The binder covered a surface of its target, a DUF5615 domain-containing protein from Bacteroidota, where a helix, several strands and their loops formed a largely hydrophobic patch, bordered by arginines and the C-terminal tail.

Target sequence: MKFIADEGVDGTLVKLLRNAGHDVIYFAETDRSTDDAVILEIANSENRILITRDLDFGELVWRMKMVHTGIILVRAEELSSVTRSKLVAEFIAANQDLLANHFIVIQPGAARIRKMQA

Starting binder, a helical miniprotein of 94 residues: MDKEKLYKLIKKKEKYNQKNPKKYLKELIELLEEQPEENREIIMDYLYSFFGIYLISKYEKKYGKPPNLDKLFDIEEFKEVLKDIKKEVEEELQ

The two are predicted to dock like this:
């Protein structure tokens, strides 16, 4: 599957997803502007599911009509980077058919999956 | 309100507020307040789709903790957050 991850996403998660054969753009590896609008534009134009831990995305999320591809919001700040990365990678592997066009919130021990309105 | 008319009204509000997302958010909150209980889930679906991260951000800033996933976007759980948002947007539009 195709993903885009902002700078706040764990590098370990990106490695796990790439090792599983997924196509991941990771903004920590790009030079770049870290403009959140650019991230959302790429997600929409390239059909990439957005992975983020960043609640400050909120002002731009209404532009999610541009990002009907899906959003995974990771809210597991109490976990280590490795444990959090394994949690998210395992969720993605188990739920690949439910990612596109869904808003997903992942917490330790639970996830909520909701289809996005067009 | 008839559900089909409600969907059309939501889409009209979206179109009229393309350049002002906070005004669209305020109008969705107002519409939620006006509708009978059977129509609230429709409006909450649009709130999730357009503003889900924003709503969670405001909730966490207000209460110092994330919402329980069982209560994610529950109208009663988010009631005070929605009131705060509406007030903030009204102040910005003056």
């Amino acid at each position: 599957m195709k993903f885009i991850a902002d700078e706040g996403v764990d590098g370990t998660l990106v490695k796990l997803l790439r090792n599983a054969g997924h196509d991941v753009i990771y903004f920590a590896e790009t030079d770049r502007s870290t403009d959140d609008a650019v991230i959302l534009e790429i997600a929409n134009s390239e059909n990439r599911i957005l992975i983020t831990r960043d609640l400050d995305f909120g002002e731009l999320v209404w532009r999610m009509k541009m990002v009907h591809t899906g959003i995974i919001l990771v809210r597991a700040e109490e976990l280590s980077s490795v444990t959090r990365s394994k949690l998210v990678a395992e969720f993605i592997a188990a739920n690949q058919d439910l990612l596109a066009n869904h808003f997903i919130v992942i917490q330790p021990g639970a996830a909520r999956i909701r289809k996005m309105q067009a | 309100m008839d559900k089909e008319k409600l969907y059309k009204l939501i889409k009209k509000k979206e179109k009229y507020n393309q350049k002002n997302p906070k005004k669209y958010l305020k109008e969705l909150i107002e519409l939620l307040e006006e509708q009978p209980e059977e129509n609230r889930e429709i409006i909450m679906d649009y709130l999730y789709s357009f503003f889900g991260i924003y709503l969670i951000s405001k909730y966490e800033k207000k209460y110092g903790k994330p919402p329980n996933l069982d209560k994610l976007f529950d109208i009663e759980e988010f009631k005070e957050v929605l009131k705060d948002i509406k007030k903030e947007v009204e102040e910005e539009l003056q």

All structures here were computer models, and every effect on binding was predicted by scoring their interfaces rather than measured.

The binder's third helix supplied most of the starting contacts. Its Ile53 sat among target Leu55, Phe57, Gly58, Ile71 and Phe103, while its Asp45 and Glu60 formed salt bridges with target Arg114 and Arg75. Each design below was built on, and compared with, the current lead, initially this starting binder.

## Design 1: Y7I, N17F

Y7I and N17F together gave a better predicted binder. Both changes put hydrophobic side chains in the first helix, but neither position held a lasting contact with the target before or after. Elsewhere, binder Tyr54 and Ile56 gained contacts with target Glu59 and Leu73, while binder Lys11 lost a hydrogen bond to the tail. Any benefit was presumably indirect. This design became the current lead.

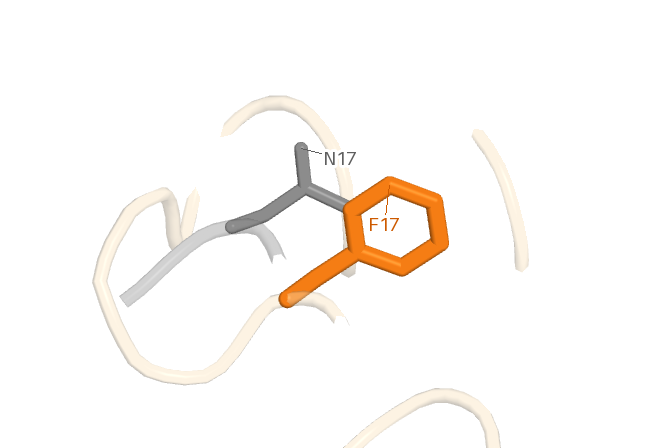
N17F, with the old side chain gray and the new one orange; target residues, blue in these close-ups, were too distant to draw. Throughout, dashed lines are the polar contacts of just the one model drawn; some don't hold up in repeat predictions, and the text doesn't count them.

## Design 2: F50Y, I53Y

The pair F50Y and I53Y scored far below the current lead. In the third helix, binder Phe50 had only grazed target Val61, His68 and Gln117, whereas Ile53 had filled the hydrophobic patch. The variant could not be placed reliably on the target, so the tyrosines' contacts were unknown.

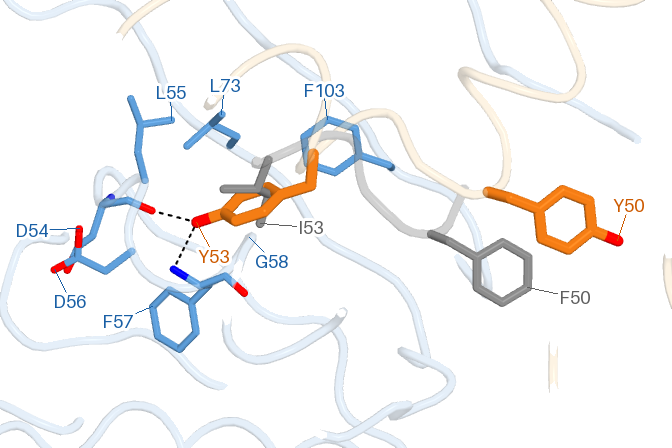
I53Y and F50Y, with target residues including Leu55, Phe57 and Phe103.

## Design 3: S49N, I53Y

The calculation strongly disfavored S49N combined with I53Y. Binder Ser49, a helical turn from Ile53, had touched target Met116 and Gln117 and hydrogen-bonded to the latter's backbone. Both replacements added bulk to the same face of the helix, and no dependable arrangement of the complex emerged.

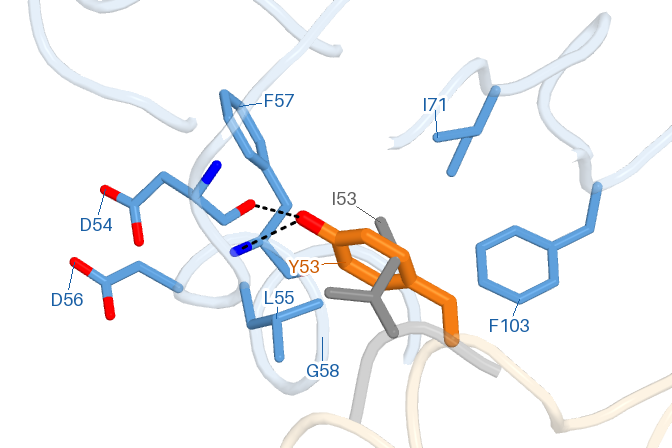
I53Y, with target residues including Leu55, Gly58 and Ile71.

## Design 4: I53Y

I53Y alone was far inferior by the score, again without a trustworthy model of the complex. This change was therefore enough to cause the drop. Tyrosine is longer than isoleucine and ends in a polar hydroxyl, which the patch around target Phe57 and Phe103 may not have accommodated with the rest of the binder unchanged.

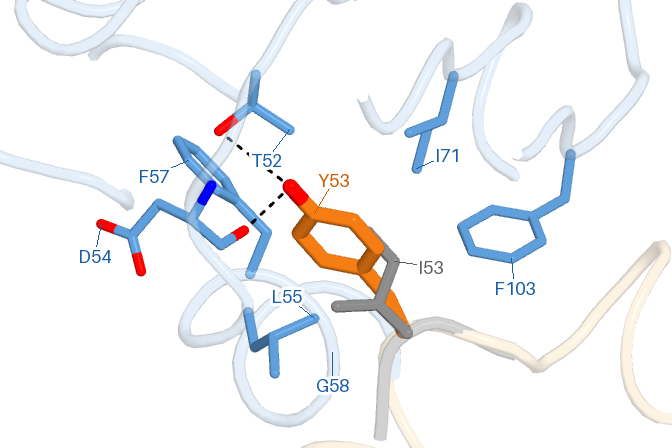
I53Y, with target residues including Thr52, Phe57 and Phe103.

## Design 5: I53Y, L69M

Pairing I53Y with L69M produced a much poorer predicted binder. Leu69, in the binder's fourth helix, had rested against target Val105, Gln107 and Ala110 through Arg112. With the binding geometry uncertain, flexible methionine's own effect could not be read, but it did not offset the tyrosine.

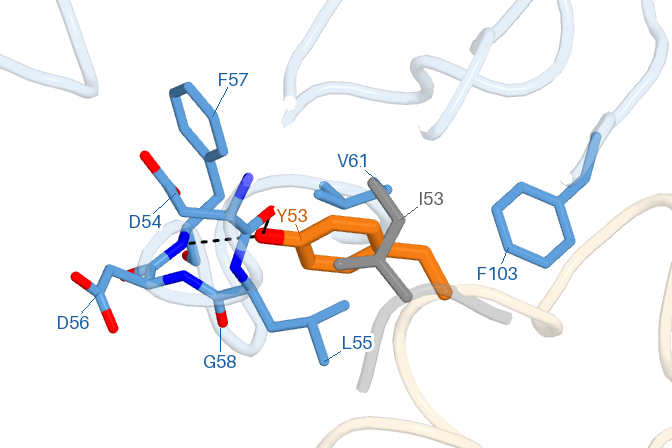
I53Y, with target residues including Leu55, Val61 and Phe103.

## Design 6: L25F, S49N, S57N, V89A

The set L25F, S49N, S57N and V89A scored below the current lead. The larger Phe25 reached target Trp62 from the binder's second helix. Binder Asn49 kept Met116 but exchanged the hydrogen bond to target Gln117 for one between its own backbone and His68. Binder position 57 still touched Leu55, and position 89 stayed off the interface. Binder Ile56 and Pro67 lost contacts with target Leu73 and Gln107, though no single change could be blamed.

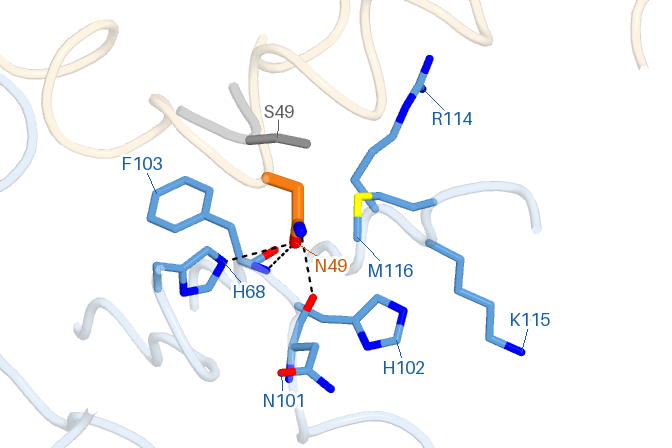
S49N, with target residues including His68, Phe103 and Met116.

## Design 7: P21A, Y46F, S49T, E60D

P21A, Y46F, S49T and E60D were heavily disfavored as a group. Binder Pro21 had met target Trp62, Tyr46 and Ser49 had lain along the target's tail, and Glu60 had paired with Arg75. These modest-looking changes thus disturbed several parts of the interface at once, and the resulting model was too uncertain to show which mattered.

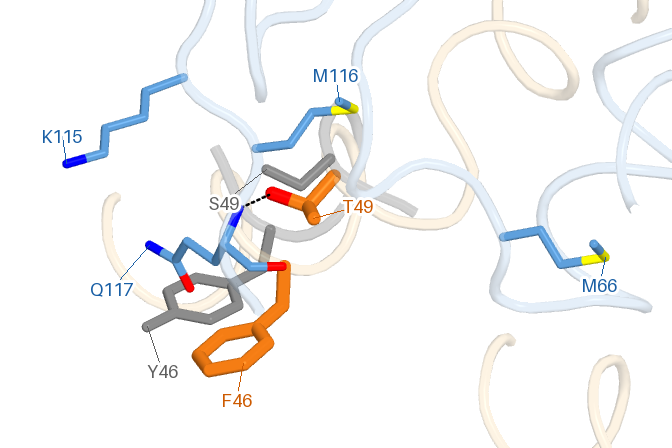
S49T and Y46F, with target Met66, Lys115, Met116 and Gln117.

## Design 8: K22A, S49N, F50Y, I53Y

K22A, S49N, F50Y and I53Y together yielded a far better predicted binder. The binder shifted on the target, and Tyr53 hydrogen-bonded to the target backbone from Asp54 through Phe57 while lying against Leu55, Gly58, Val61, Leu73 and Phe103. Such a site suits tyrosine, whose ring can be buried while its hydroxyl finds polar partners.

Binder Tyr50 now pressed against target Val67 and Met116, Asn49 retained Met116, and Ala22 touched Trp62 as the lysine had. Ile7 and Phe17, inherited from design 1, also reached the target.

Tyr53 had fared badly alone and with either Asn49 or Tyr50, so its fit apparently depended on the combination. Trimming Lys22 may have eased the shift, but that change was never tested alone. All four changes entered the current lead.

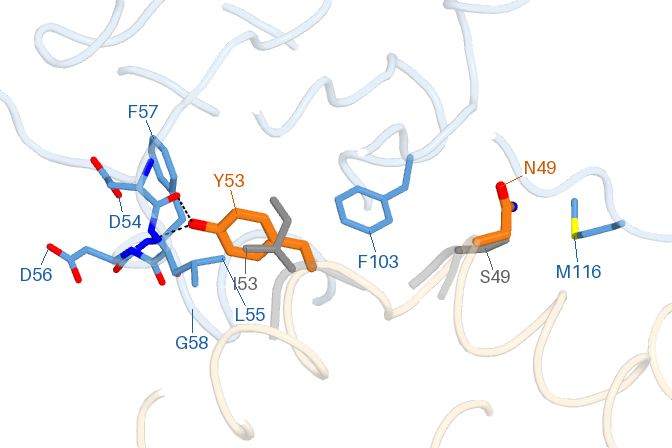
I53Y and S49N, with target residues including Asp54, Phe57, Phe103 and Met116.

## Design 9: F17R, L72E

With F17R and L72E, the design fell far below the current lead in score. Binder Phe17 had lain against target Lys65, Val67 and His68. Arginine gave up those contacts and hydrogen-bonded to the backbone of Ala118 as the binder moved. Binder position 72 stayed clear of the target either way. The new polar contact probably compensated poorly for the lost ring.

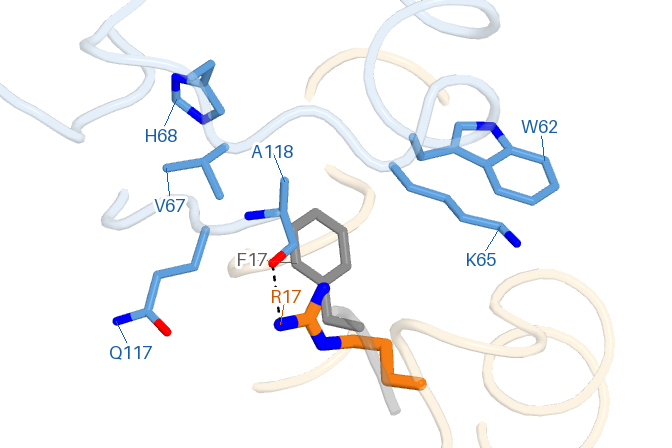
F17R, with target residues including Lys65, Val67, His68 and Ala118.

## Design 10: K3M, K11L, N49D, L72F

The changes K3M, K11L, N49D and L72F made a markedly poorer predicted binder. Binder Met3 and Leu11 had no lasting target partners, and Phe72 only brushed target Arg112. Asp49 left target Met116 for a salt bridge with Arg114, while binder Glu41 lost its own bridge to that arginine. The added charge may simply have traded one pairing for another at the expense of packing.

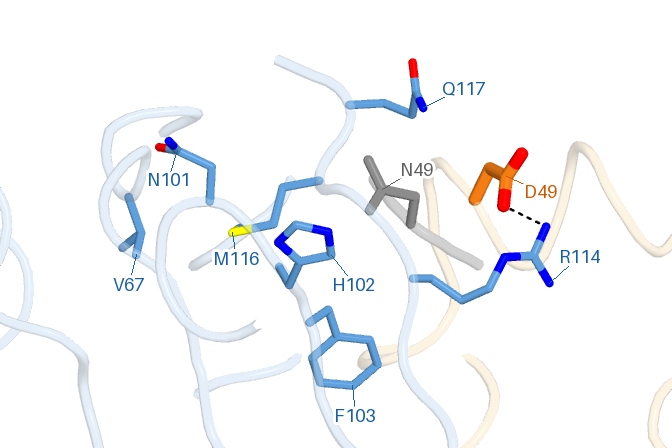
N49D, with target residues including Phe103, Arg114 and Met116.

## Design 11: E60S, D70E

By the score, E60S with D70E was greatly inferior. Short, neutral Ser60 lost the salt bridge to target Arg75 and most of the contact with Leu55. In the binder's fourth helix, Glu70 kept aspartate's charge but not its bridge to target Arg112. Losing these ion pairs plausibly contributed, and showed that keeping a charge need not preserve its geometry.

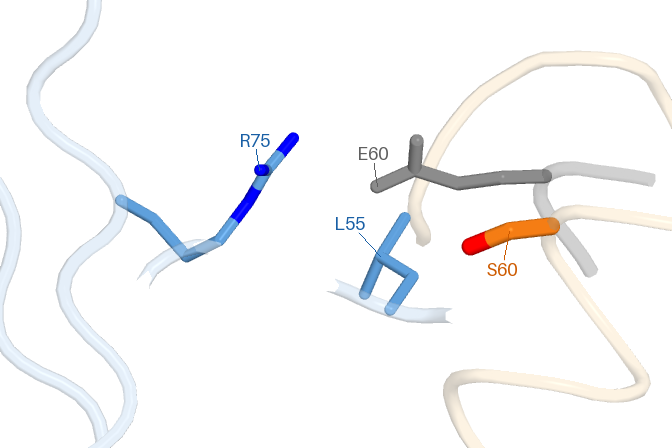
E60S, with target Leu55 and Arg75.

## Design 12: F17S, Y46V

The calculation came out strongly against F17S and Y46V. Binder Ser17 no longer reached target Lys65, Val67 or His68. Val46, in the third helix, lost tyrosine's contact with target Met116 and its hydrogen bond to the Gln117 backbone. Both smaller side chains were probably too short to span the gap, though their separate costs were unknown.

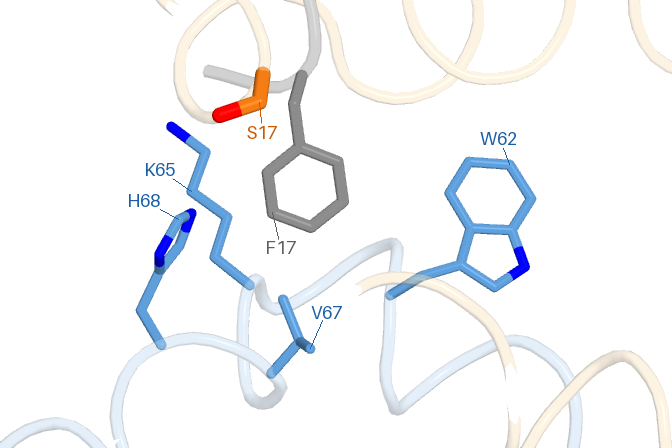
F17S, with target Trp62, Lys65, Val67 and His68.

## Design 13: P67K

P67K scored above the current lead. Neither proline nor lysine at this binder loop position made a persistent target contact. Elsewhere, binder Met44 and Asp45 gained contacts with target Arg114 and Lys115, and Asn49 hydrogen-bonded to the Asn101 backbone, while some other contacts disappeared. Removing proline's rigid ring may have let the neighboring helices settle differently, but the contacts offered no direct explanation. The change was carried forward.

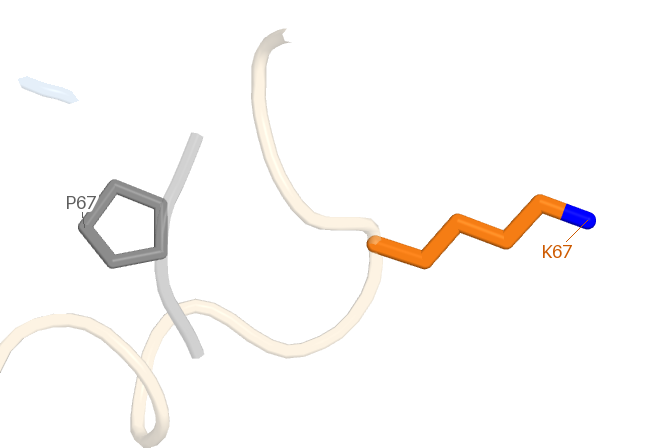
P67K, with the old binder laid onto the new pose and no target residue near enough to draw.

## Design 14: E14Q, M44P, Y46L, D70N

Combining E14Q, M44P, Y46L and D70N gave a far poorer predicted binder, with no credible placement on the target. Binder Glu14 had only skimmed target Met116, but Met44, Tyr46 and Asp70 had engaged Arg114, Met116 and Arg112, respectively. Proline could have distorted the third helix, leucine lacks tyrosine's hydroxyl, and asparagine cannot form a salt bridge. Any of these might have contributed.

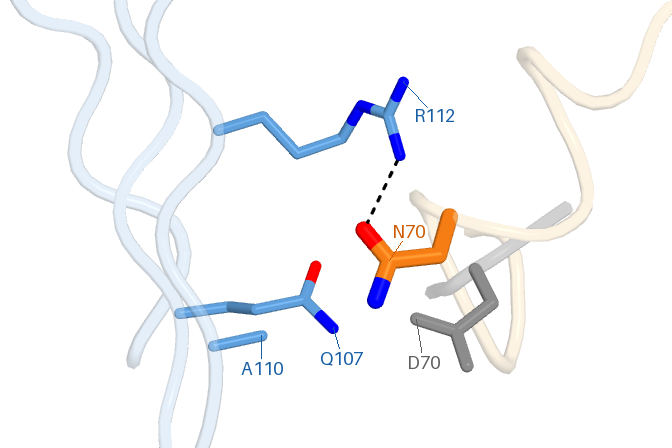
D70N, with target Gln107, Ala110 and Arg112.

## Design 15: E60D, K65R

E60D plus K65R was sharply disfavored by the calculation. Binder Asp60 kept its contacts with target Leu55 and Arg75. In the binder's loop, Arg65 exchanged lysine's salt bridge to target Glu77 for one to Glu78, touched Gln107 and hydrogen-bonded to the Arg75 backbone, while still sitting near that like charge. These local contacts did not explain the drop, although binder Ile7, Phe17 and Gln18 all lost contacts farther away.

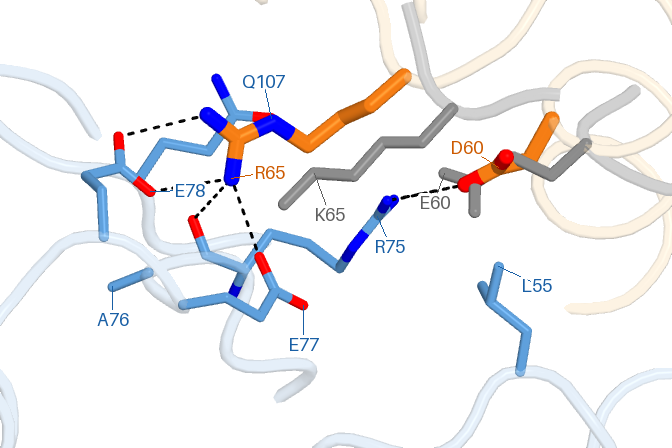
K65R and E60D, with target residues including Leu55, Arg75, Glu77 and Glu78.

## Design 16: F17Y, I42V, Y50F, F51I

F17Y, I42V, Y50F and F51I jointly scored far below the current lead. Binder Phe17 and Tyr50 had both contacted target Val67, Phe51 had leaned on Trp62, and Ile42 had just reached Gln117. Moving hydroxyls and removing a ring may have upset this aromatic cluster, but the complex was modeled too uncertainly to tell.

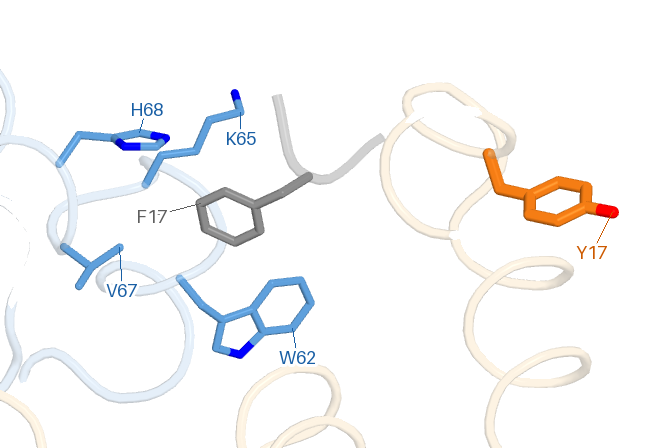
F17Y, with the variant laid onto the earlier design's pose beside target Trp62, Lys65, Val67 and His68.

## The final binder and the target's preferences

Design 13 was the best overall and a far better predicted binder than the start, with a confidently modeled interface. It carried Y7I, N17F, K22A, S49N, F50Y, I53Y and P67K.

Final binder sequence: MDKEKLIKLIKKKEKYFQKNPAKYLKELIELLEEQPEENREIIMDYLYNYFGYYLISKYEKKYGKPKNLDKLFDIEEFKEVLKDIKKEVEEELQ

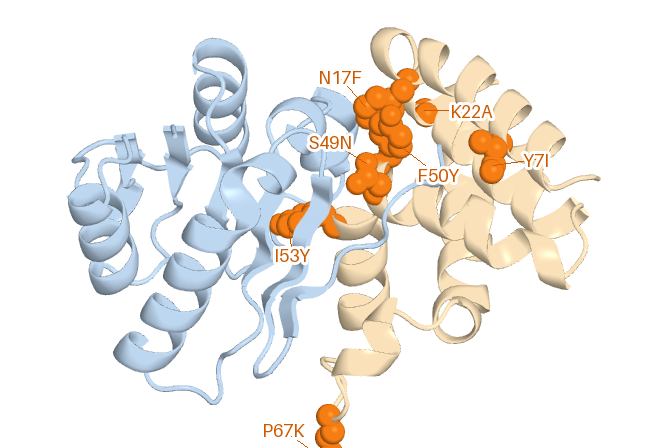
The final complex, with the target pale blue, the binder pale orange and side chains that differed from the start as orange spheres.

The predictions favored a third helix with tyrosine at binder position 53, its ring in the patch around target Leu55, Phe57 and Phe103 and its hydroxyl available to the loop backbone. That preference appeared only alongside Ala22, Asn49 and Tyr50. Around it, the favored binder used aromatic side chains: Phe17 and Tyr50 at target Val67, Tyr46 at Met116, and Phe51 and Tyr54 at Trp62. Neutral, polar Asn49 bonded to the target backbone, while acidic Asp45, Glu60 and Asp70 met target Arg114, Arg75 and Arg112. Lysine was preferred to proline at binder position 67.

The calculations argued against introducing Tyr53 alone. More tentatively, since these changes came in groups, they argued against replacing the rings at binder positions 17 and 46, putting a charge at 49 or a proline in the third helix, and altering the length or charge of the acids at 60 and 70.